The target is a DUF4376 domain-containing protein from Pseudomonas: MNIYELINGIWTGNSKEVTPFDGRPLNWVRTDVEPPTLSGAEVARWTGEGWETLAESPPDPAPAPDWPALIATRRWLAETSGTTFGGMPIDTERDSQALLTGAVVAAMQDPAYSVRWKTSAGFVDLSSPQIIAVASAVRAYVQACFNREAELLDAVADGSITAEMLEEGWPA

The starting design is a 74-residue minibinder: SREEFEFILNAEDYVGVVPELLKRLAEVRERLGGERAKRVFDEFMRIMWRAIDSNDEEEKKRILREAYDFLESQ

The two are predicted to dock like this:
Amino acid sequence: MNIYELINGIWTGNSKEVTPFDGRPLNWVRTDVEPPTLSGAEVARWTGEGWETLAESPPDPAPAPDWPALIATRRWLAETSGTTFGGMPIDTERDSQALLTGAVVAAMQDPAYSVRWKTSAGFVDLSSPQIIAVASAVRAYVQACFNREAELLDAVADGSITAEMLEEGWPA
Amino acid sequence: SREEFEFILNAEDYVGVVPELLKRLAEVRERLGGERAKRVFDEFMRIMWRAIDSNDEEEKKRILREAYDFLESQ
């Protein structure tokens, strides 16, 4: 009875004769099926029941990307890159998001509440209804960023994720 | 302080709790850093939007207290 060393399912050429009482290293297969005779660049791939001869070693699989981390980083970029409301640029940095919720709470209690709001185009005065409208737009924008992140995580789970998908589908 | 928060929250103009909530959020985020700070922010924003979405003033106050309690527990 023999064991054969595998790397990514490919026989390394190393084998060892073992008894039924010997342990098996993690990346070795125990089988009575002998590997095929190999020539030139040929390699043997373990199929789960036997050997398949390949004309040459397949490329080593790249390590899987850390898709959740890459997606979260890309979502962070989209979330904090700003948006527009009625042609007005709106900061969506997290400090701005938090300040905006505070402004909404004040605006909902006091219809006469107003705030001077900093934008990349300068300061604007926002009335209570305008504060609520801007905040709702930012909330929808941020929610769209998280919805896209969830879609991409679903694609990771089903194996369809691609690098191109990371750059697509983010809200404007 | 908790006493100041409760005093303002029960006043007619309770929006004065907002600066305290934002100050505590900033303090917690700075202390935690990294992914924990991001998760605290996400939960705080969820709570604040629940308060904003409420149509009942007493419910709104309860939710604002929940935000304070959440930050205090971090």
């Amino acid at each position: 009875m023999n064991i054969y060393e595998l790397i990514n399912g490919i026989w390394t050429g190393n084998s060892k004769e073992v008894t039924p009482f010997d342990g098996r290293p993690l990346n070795w297969v125990r089988t009575d099926v002998e590997p095929p005779t190999l020539s030139g660049a040929e390699v043997a791939r373990w199929t789960g029941e036997g050997w398949e001869t390949l004309a040459e070693s397949p490329p080593d699989p790249a390590p899987a990307p850390d898709w959740p981390a890459l997606i979260a980083t890309r979502r962070w970029l989209a979330e904090t890159s700003g948006t527009t409301f009625g042609g007005m640029p709106i900061d969506t940095e997290r400090d701005s998001q938090a300040l905006l919720t505070g402004a909404v709470v004040a605006a909902m209690q006091d219809p006469a509440y107003s705030v001077r709001w900093k934008t990349s185009a300068g300061f604007v005065d926002l009335s209570s209804p305008q504060i609520i409208a801007v905040a709702s737009a930012v909330r929808a924008y941020v929610q769209a960023c998280f919805n896209r992140e969830a879609e991409l995580l679903d694609a990771v789970a089903d194996g369809s994720i691609t690098a191109e998908m990371l750059e697509e589908g983010w809200p404007a | 302080s908790r006493e100041e928060f409760e005093f303002i929250l029960n006043a007619e103009d309770y929006v004065g709790v907002v600066p305290e909530l934002l100050k505590r959020l900033a303090e917690v985020r700075e202390r935690l850093g990294g992914e924990r700070a991001k998760r605290v922010f996400d939960e705080f924003m969820r709570i604040m939007w629940r308060a904003i979405d409420s149509n009942d003033e007493e419910e709104k106050k309860r939710i604002l207290r929940e935000a304070y309690d959440f930050l205090e527990s971090q």

The site lies on the target's helices. Its middle is made of small or nonpolar residues, including Ala98, Thr101, Gly102 and Val105, with Arg94 and Asp95 at one edge and Arg139 at another. The binder meets it mainly through its second and third helices. All structures and binding effects here are predicted by computer, not measured. Each variant is made from, and compared with, the best design so far, called the incumbent.

The first variant has tyrosine in place of Asp13, a loop residue that grazes target Gln109, and glutamine in place of Arg29, which forms a salt bridge from helix 2 to target Asp95. Our model estimates that the pair greatly diminishes binding. No reliable bound arrangement emerges. Losing the salt bridge is a plausible cause, but either mutation could be responsible.

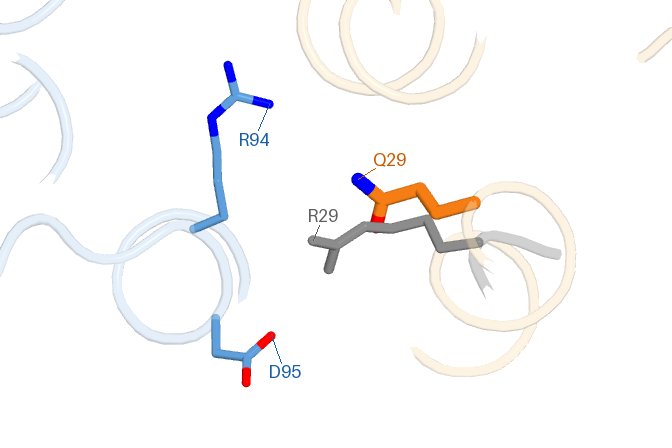
Glutamine in place of Arg29 near target Arg94 and Asp95, with the old side chain gray, the new one orange and target residues blue. The close-ups each come from a single predicted structure, whose polar contacts are dashed; the description keeps to bonds found in a majority of the models.

Next comes tyrosine in place of Asp53, the helix 3 residue that pairs with target Arg139. The modelled interface is plausibly far less stable. The binder cannot be placed with confidence, perhaps because a bulky, neutral ring cannot supply the charge that arginine attracts.

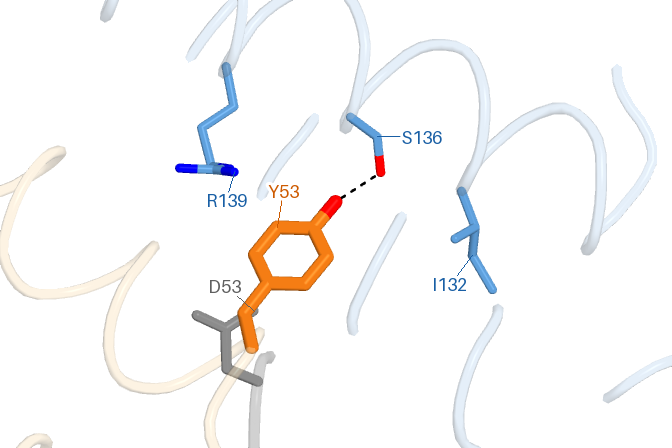
Tyrosine in place of Asp53, with target Ile132, Ser136 and Arg139.

One turn back along that helix, leucine goes in place of Trp49, which rests against target Thr101, Ala135 and Arg139. The predicted effect is much weaker binding. The new contacts are uncertain, but leucine is probably too small to span the surface that the tryptophan ring covers.

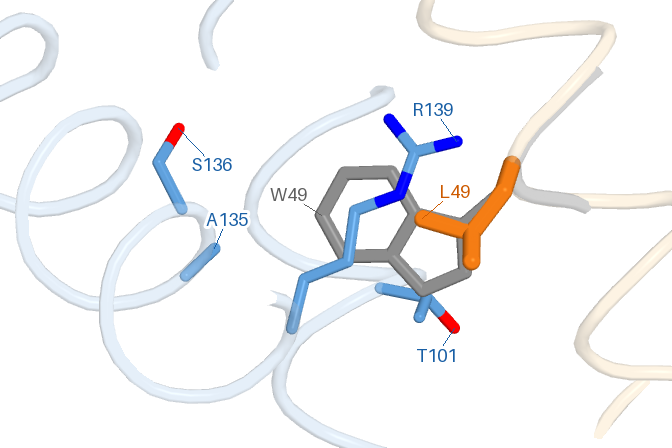
Leucine in place of Trp49, overlaid on the incumbent's pose, with target Thr101, Ala135, Ser136 and Arg139.

Glutamine in place of Asp53 gives target Arg139 an amide instead of its acidic partner. Under this mutation, the interface is predicted to become far weaker. The model settles on no clear pose. Glutamine can form hydrogen bonds, so polarity alone appears insufficient here.

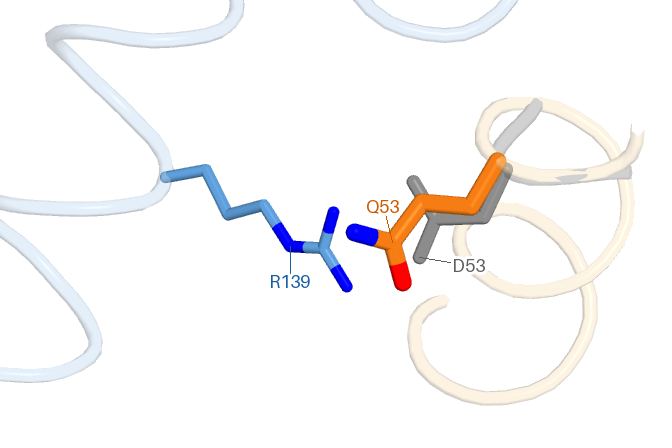
Glutamine in place of Asp53, overlaid on the incumbent's pose, with target Arg139.

On helix 2, a variant combines phenylalanine in place of Val18 with alanine in place of Leu22. The valine lies against target Gly102 and Val105, and the leucine against target Ala98 and Leu99. This form is expected to perform far worse than the incumbent. It yields no trustworthy complex. The ring may crowd the target helix while alanine leaves a gap, though the effects cannot be separated.

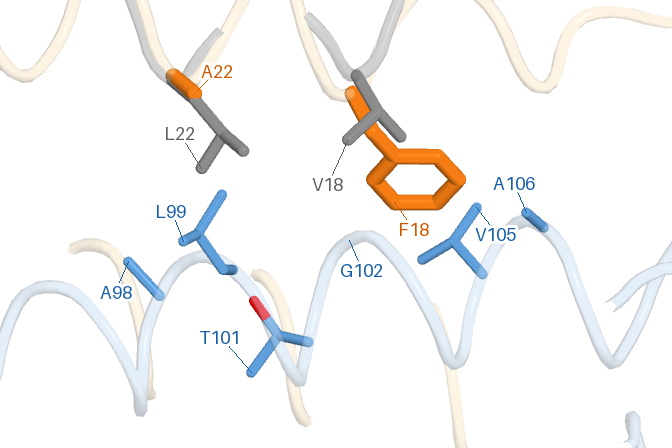
Phenylalanine in place of Val18 and alanine in place of Leu22, overlaid on the incumbent's pose, with target Ala98, Leu99, Gly102 and Val105.

Another pair is tyrosine in place of Val15, which touches target Val105, Ala106 and Gln109 from helix 2, and serine in place of Met48, which touches target Thr101 from helix 3. Our model estimates a sharp fall in binding. The binder's position is unresolved, and either extra bulk at 15 or lost packing at 48 might be the reason.

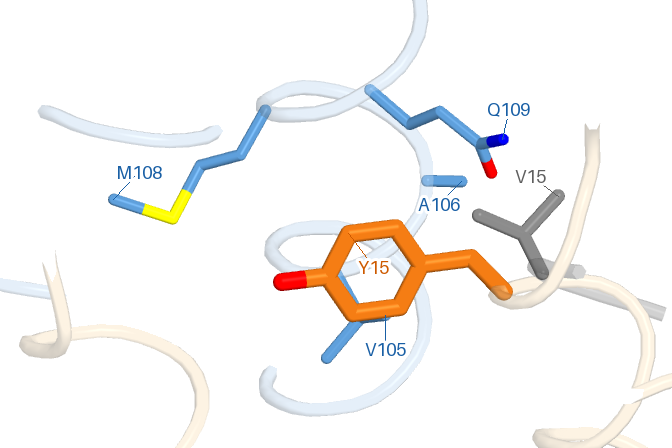
Tyrosine in place of Val15, overlaid on the incumbent's pose, with target Val105, Ala106, Met108 and Gln109.

Asparagine in place of Asp53 puts a neutral side chain of similar shape where the salt bridge to target Arg139 forms. The computed interface is plausibly less stable. Again there is no dependable pose, although the setback is smaller than with tyrosine or glutamine. Together, these variants suggest that charge matters here and that keeping the shape only partly compensates.

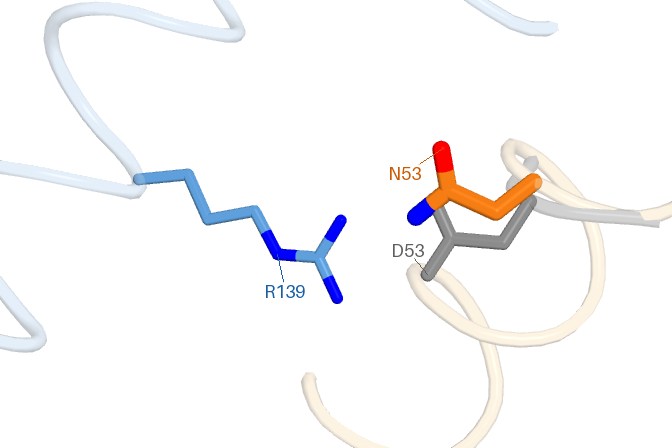
Asparagine in place of Asp53, overlaid on the incumbent's pose, with target Arg139.

The starting design, still the incumbent, now receives glutamate in place of Lys38. This helix 3 lysine leans on target Trp76 and has a backbone hydrogen bond with target Arg94. The expected effect is that binding gets much stronger. Glutamate keeps both contacts and adds a salt bridge to Arg94, presumably turning repulsion between like charges into attraction. This variant becomes the incumbent.

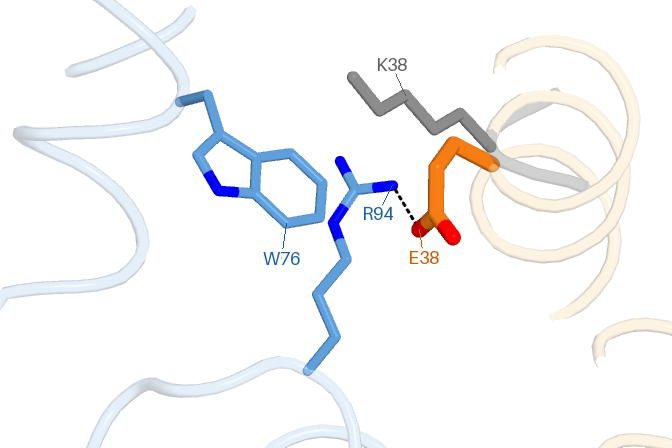
Glutamate in place of Lys38, with target Trp76 and Arg94.

Lysine in place of Arg29, the partner of target Asp95, comes together with glycine in place of Ile52, a helix 3 residue covering target Thr101, Val104 and Met108. Under these mutations, the modelled interface becomes far weaker. The lysine finds no lasting partner, and the glycine only skims target Val104, Val105 and Met108. Binder Glu38 also loses its backbone hydrogen bond with target Arg94, and binder Phe41 its contact with target Gln97. Both mutations may contribute to this loosening.

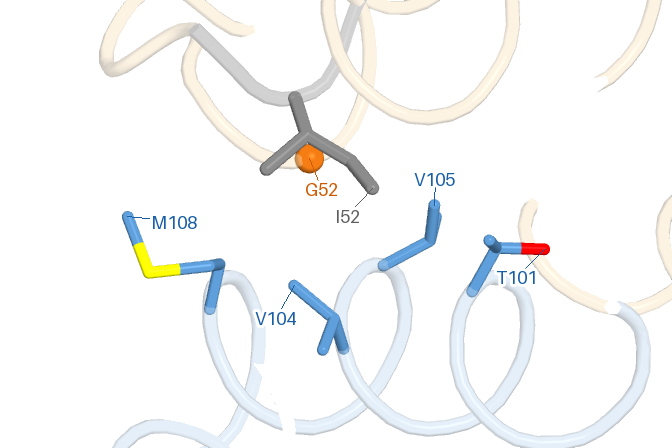
Glycine in place of Ile52, with target Thr101, Val104, Val105 and Met108.

Asparagine in place of Met48 changes a side chain that sits against target Thr101. This form is predicted to perform better than the incumbent. Asparagine hydrogen-bonds to the threonine, and satisfying that polar residue seems to outweigh the packing lost between binder Tyr14, Leu22 and Trp49 and target Gln109, Leu99 and Ala135, respectively. The mutation is carried forward alongside Glu38.

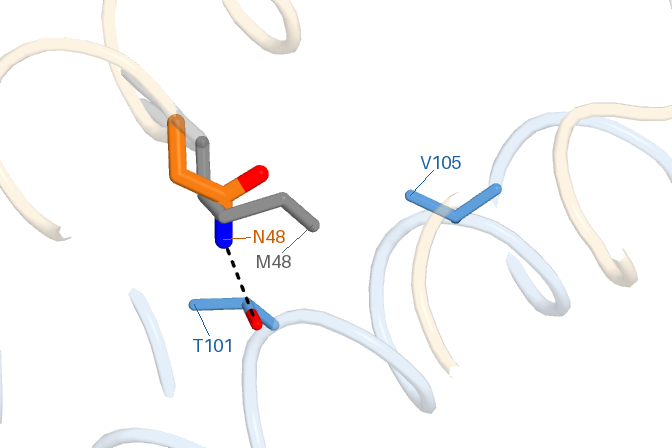
Asparagine in place of Met48, with target Thr101 and Val105.

The next variant has glycine in place of Glu12, in a loop, and tyrosine in place of Leu64, on helix 4. Neither old residue consistently touches the target in the incumbent. Our model estimates that the pair boosts binding. The glycine just brushes target Gln109, and the tyrosine target Val105. Binder Val18 shifts from target Val105 to Thr101, while binder Trp49 gains target Val104. A subtle reseating may help, but these contacts do not clearly explain the gain or assign it to either mutation. Both are kept.

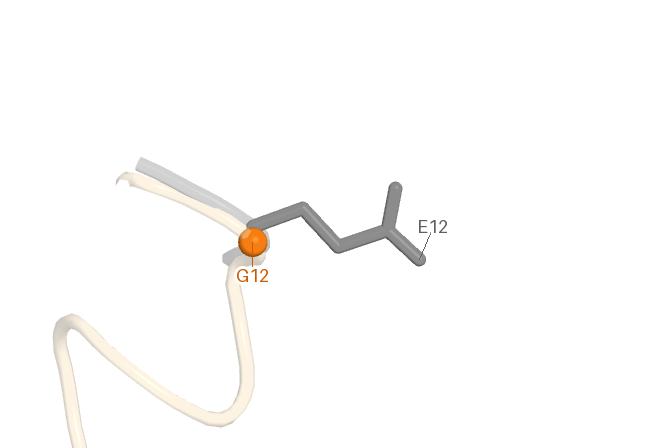
Glycine in place of Glu12, with no target residue near enough to be drawn.

Glutamate in place of Trp49 removes the ring that now lies across target Thr101, Val104 and Arg139. The modelled interface is plausibly much less stable. The binder adopts a different pose, with the glutamate against target Met1. As with leucine, the inference is that this position needs a broad packing surface, which an acid cannot provide even with an arginine nearby.

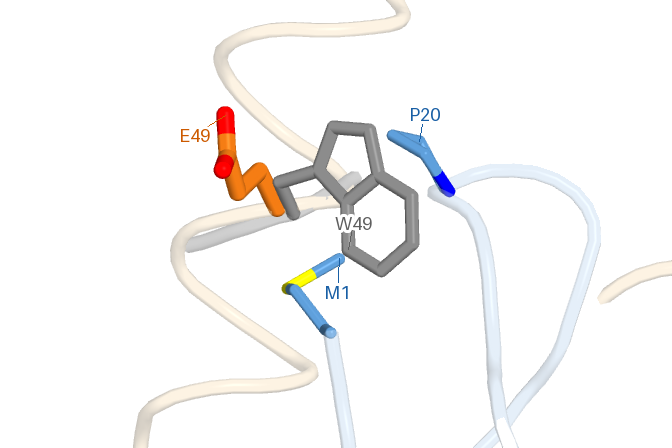
Glutamate in place of Trp49, with the old binder overlaid on the new pose near target Met1 and Pro20.

Proline in place of Asp42 and tyrosine in place of Asp53 alter the helix 3 acids that pair with target Arg94 and Arg139, respectively. The predicted effect is far weaker binding. No convincing complex forms. Proline may distort the helix, but this tyrosine was very unfavorable by itself earlier, so proline's share is unknown.

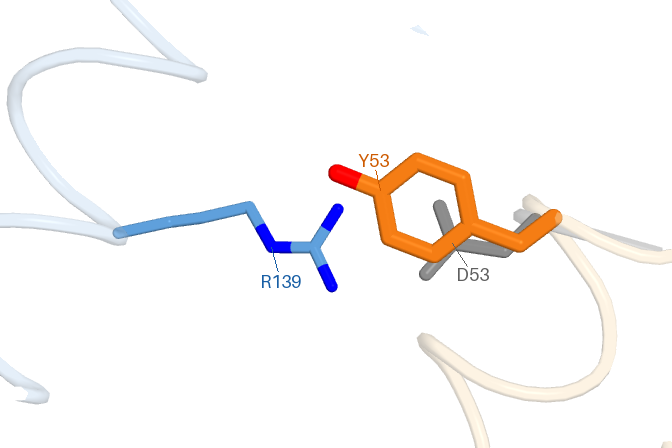
Tyrosine in place of Asp53, overlaid on the incumbent's pose, with target Arg139.

Histidine goes in place of Val18, which now nestles against target Thr101 and Gly102. Under this mutation, the interface is expected to become much weaker. The binding geometry is uncertain. The target's glycine lets the helices approach closely, probably leaving little room for a ring, which also fits the earlier variant containing phenylalanine here.

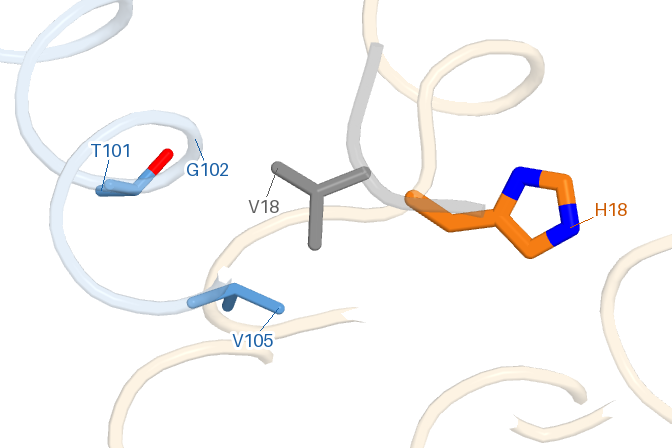
Histidine in place of Val18, overlaid on the incumbent's pose, with target Thr101, Gly102 and Val105.

Phenylalanine in place of Ile52 enlarges a side chain that now meets target Thr101 and Val105. This form is predicted to perform far worse than the incumbent. The binder moves elsewhere, with the ring against target Met1, Val18, Pro20, Gly23, Arg24 and Arg30, and a backbone hydrogen bond to target Arg24. The original site seems to suit isoleucine's size and shape, consistent with the variant containing glycine here.

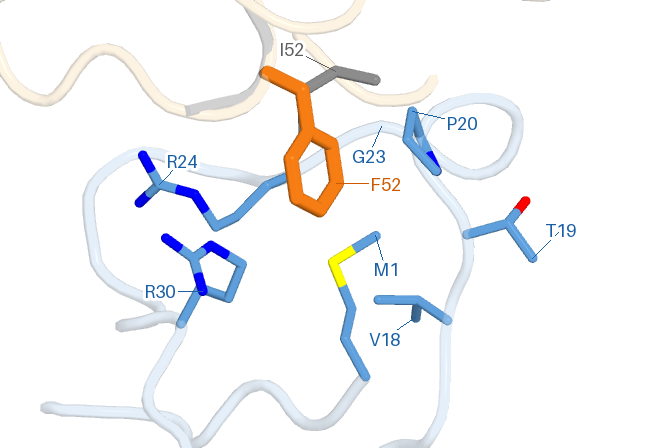
Phenylalanine in place of Ile52, with the old binder overlaid on the new pose near target Met1, Val18, Pro20, Arg24 and Arg30.

The best design overall carries Gly12, Glu38, Asn48 and Tyr64, and is predicted to bind far better than the start, with a confidently modelled interface: SREEFEFILNAGDYVGVVPELLKRLAEVRERLGGERAERVFDEFMRINWRAIDSNDEEEKKRIYREAYDFLESQ

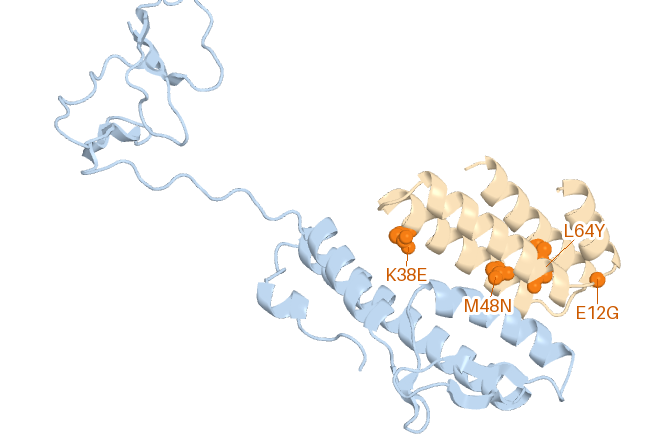
The final complex, with the target pale blue, the binder pale orange and side chains that differ from the start as orange spheres.

The predictions favor a closely fitted nonpolar center bordered by complementary charges. On the binder, Val15, Val18 and Leu22 of helix 2 and Phe41, Met45, Trp49 and Ile52 of helix 3 supply the packing. Single mutations support a compact side chain at 18, a broad aromatic one at 49 and a branched aliphatic one at 52, with asparagine at 48 to hydrogen-bond to target Thr101. At the edges, binder Glu38 and Asp42 pair with target Arg94, binder Asp53 with target Arg139, and binder Arg29 with target Asp95, although positions 29 and 42 are never tested alone. The predictions argue against a positive charge at 38, a neutral residue at 53, rings at 18 or 52, and a smaller side chain at 49.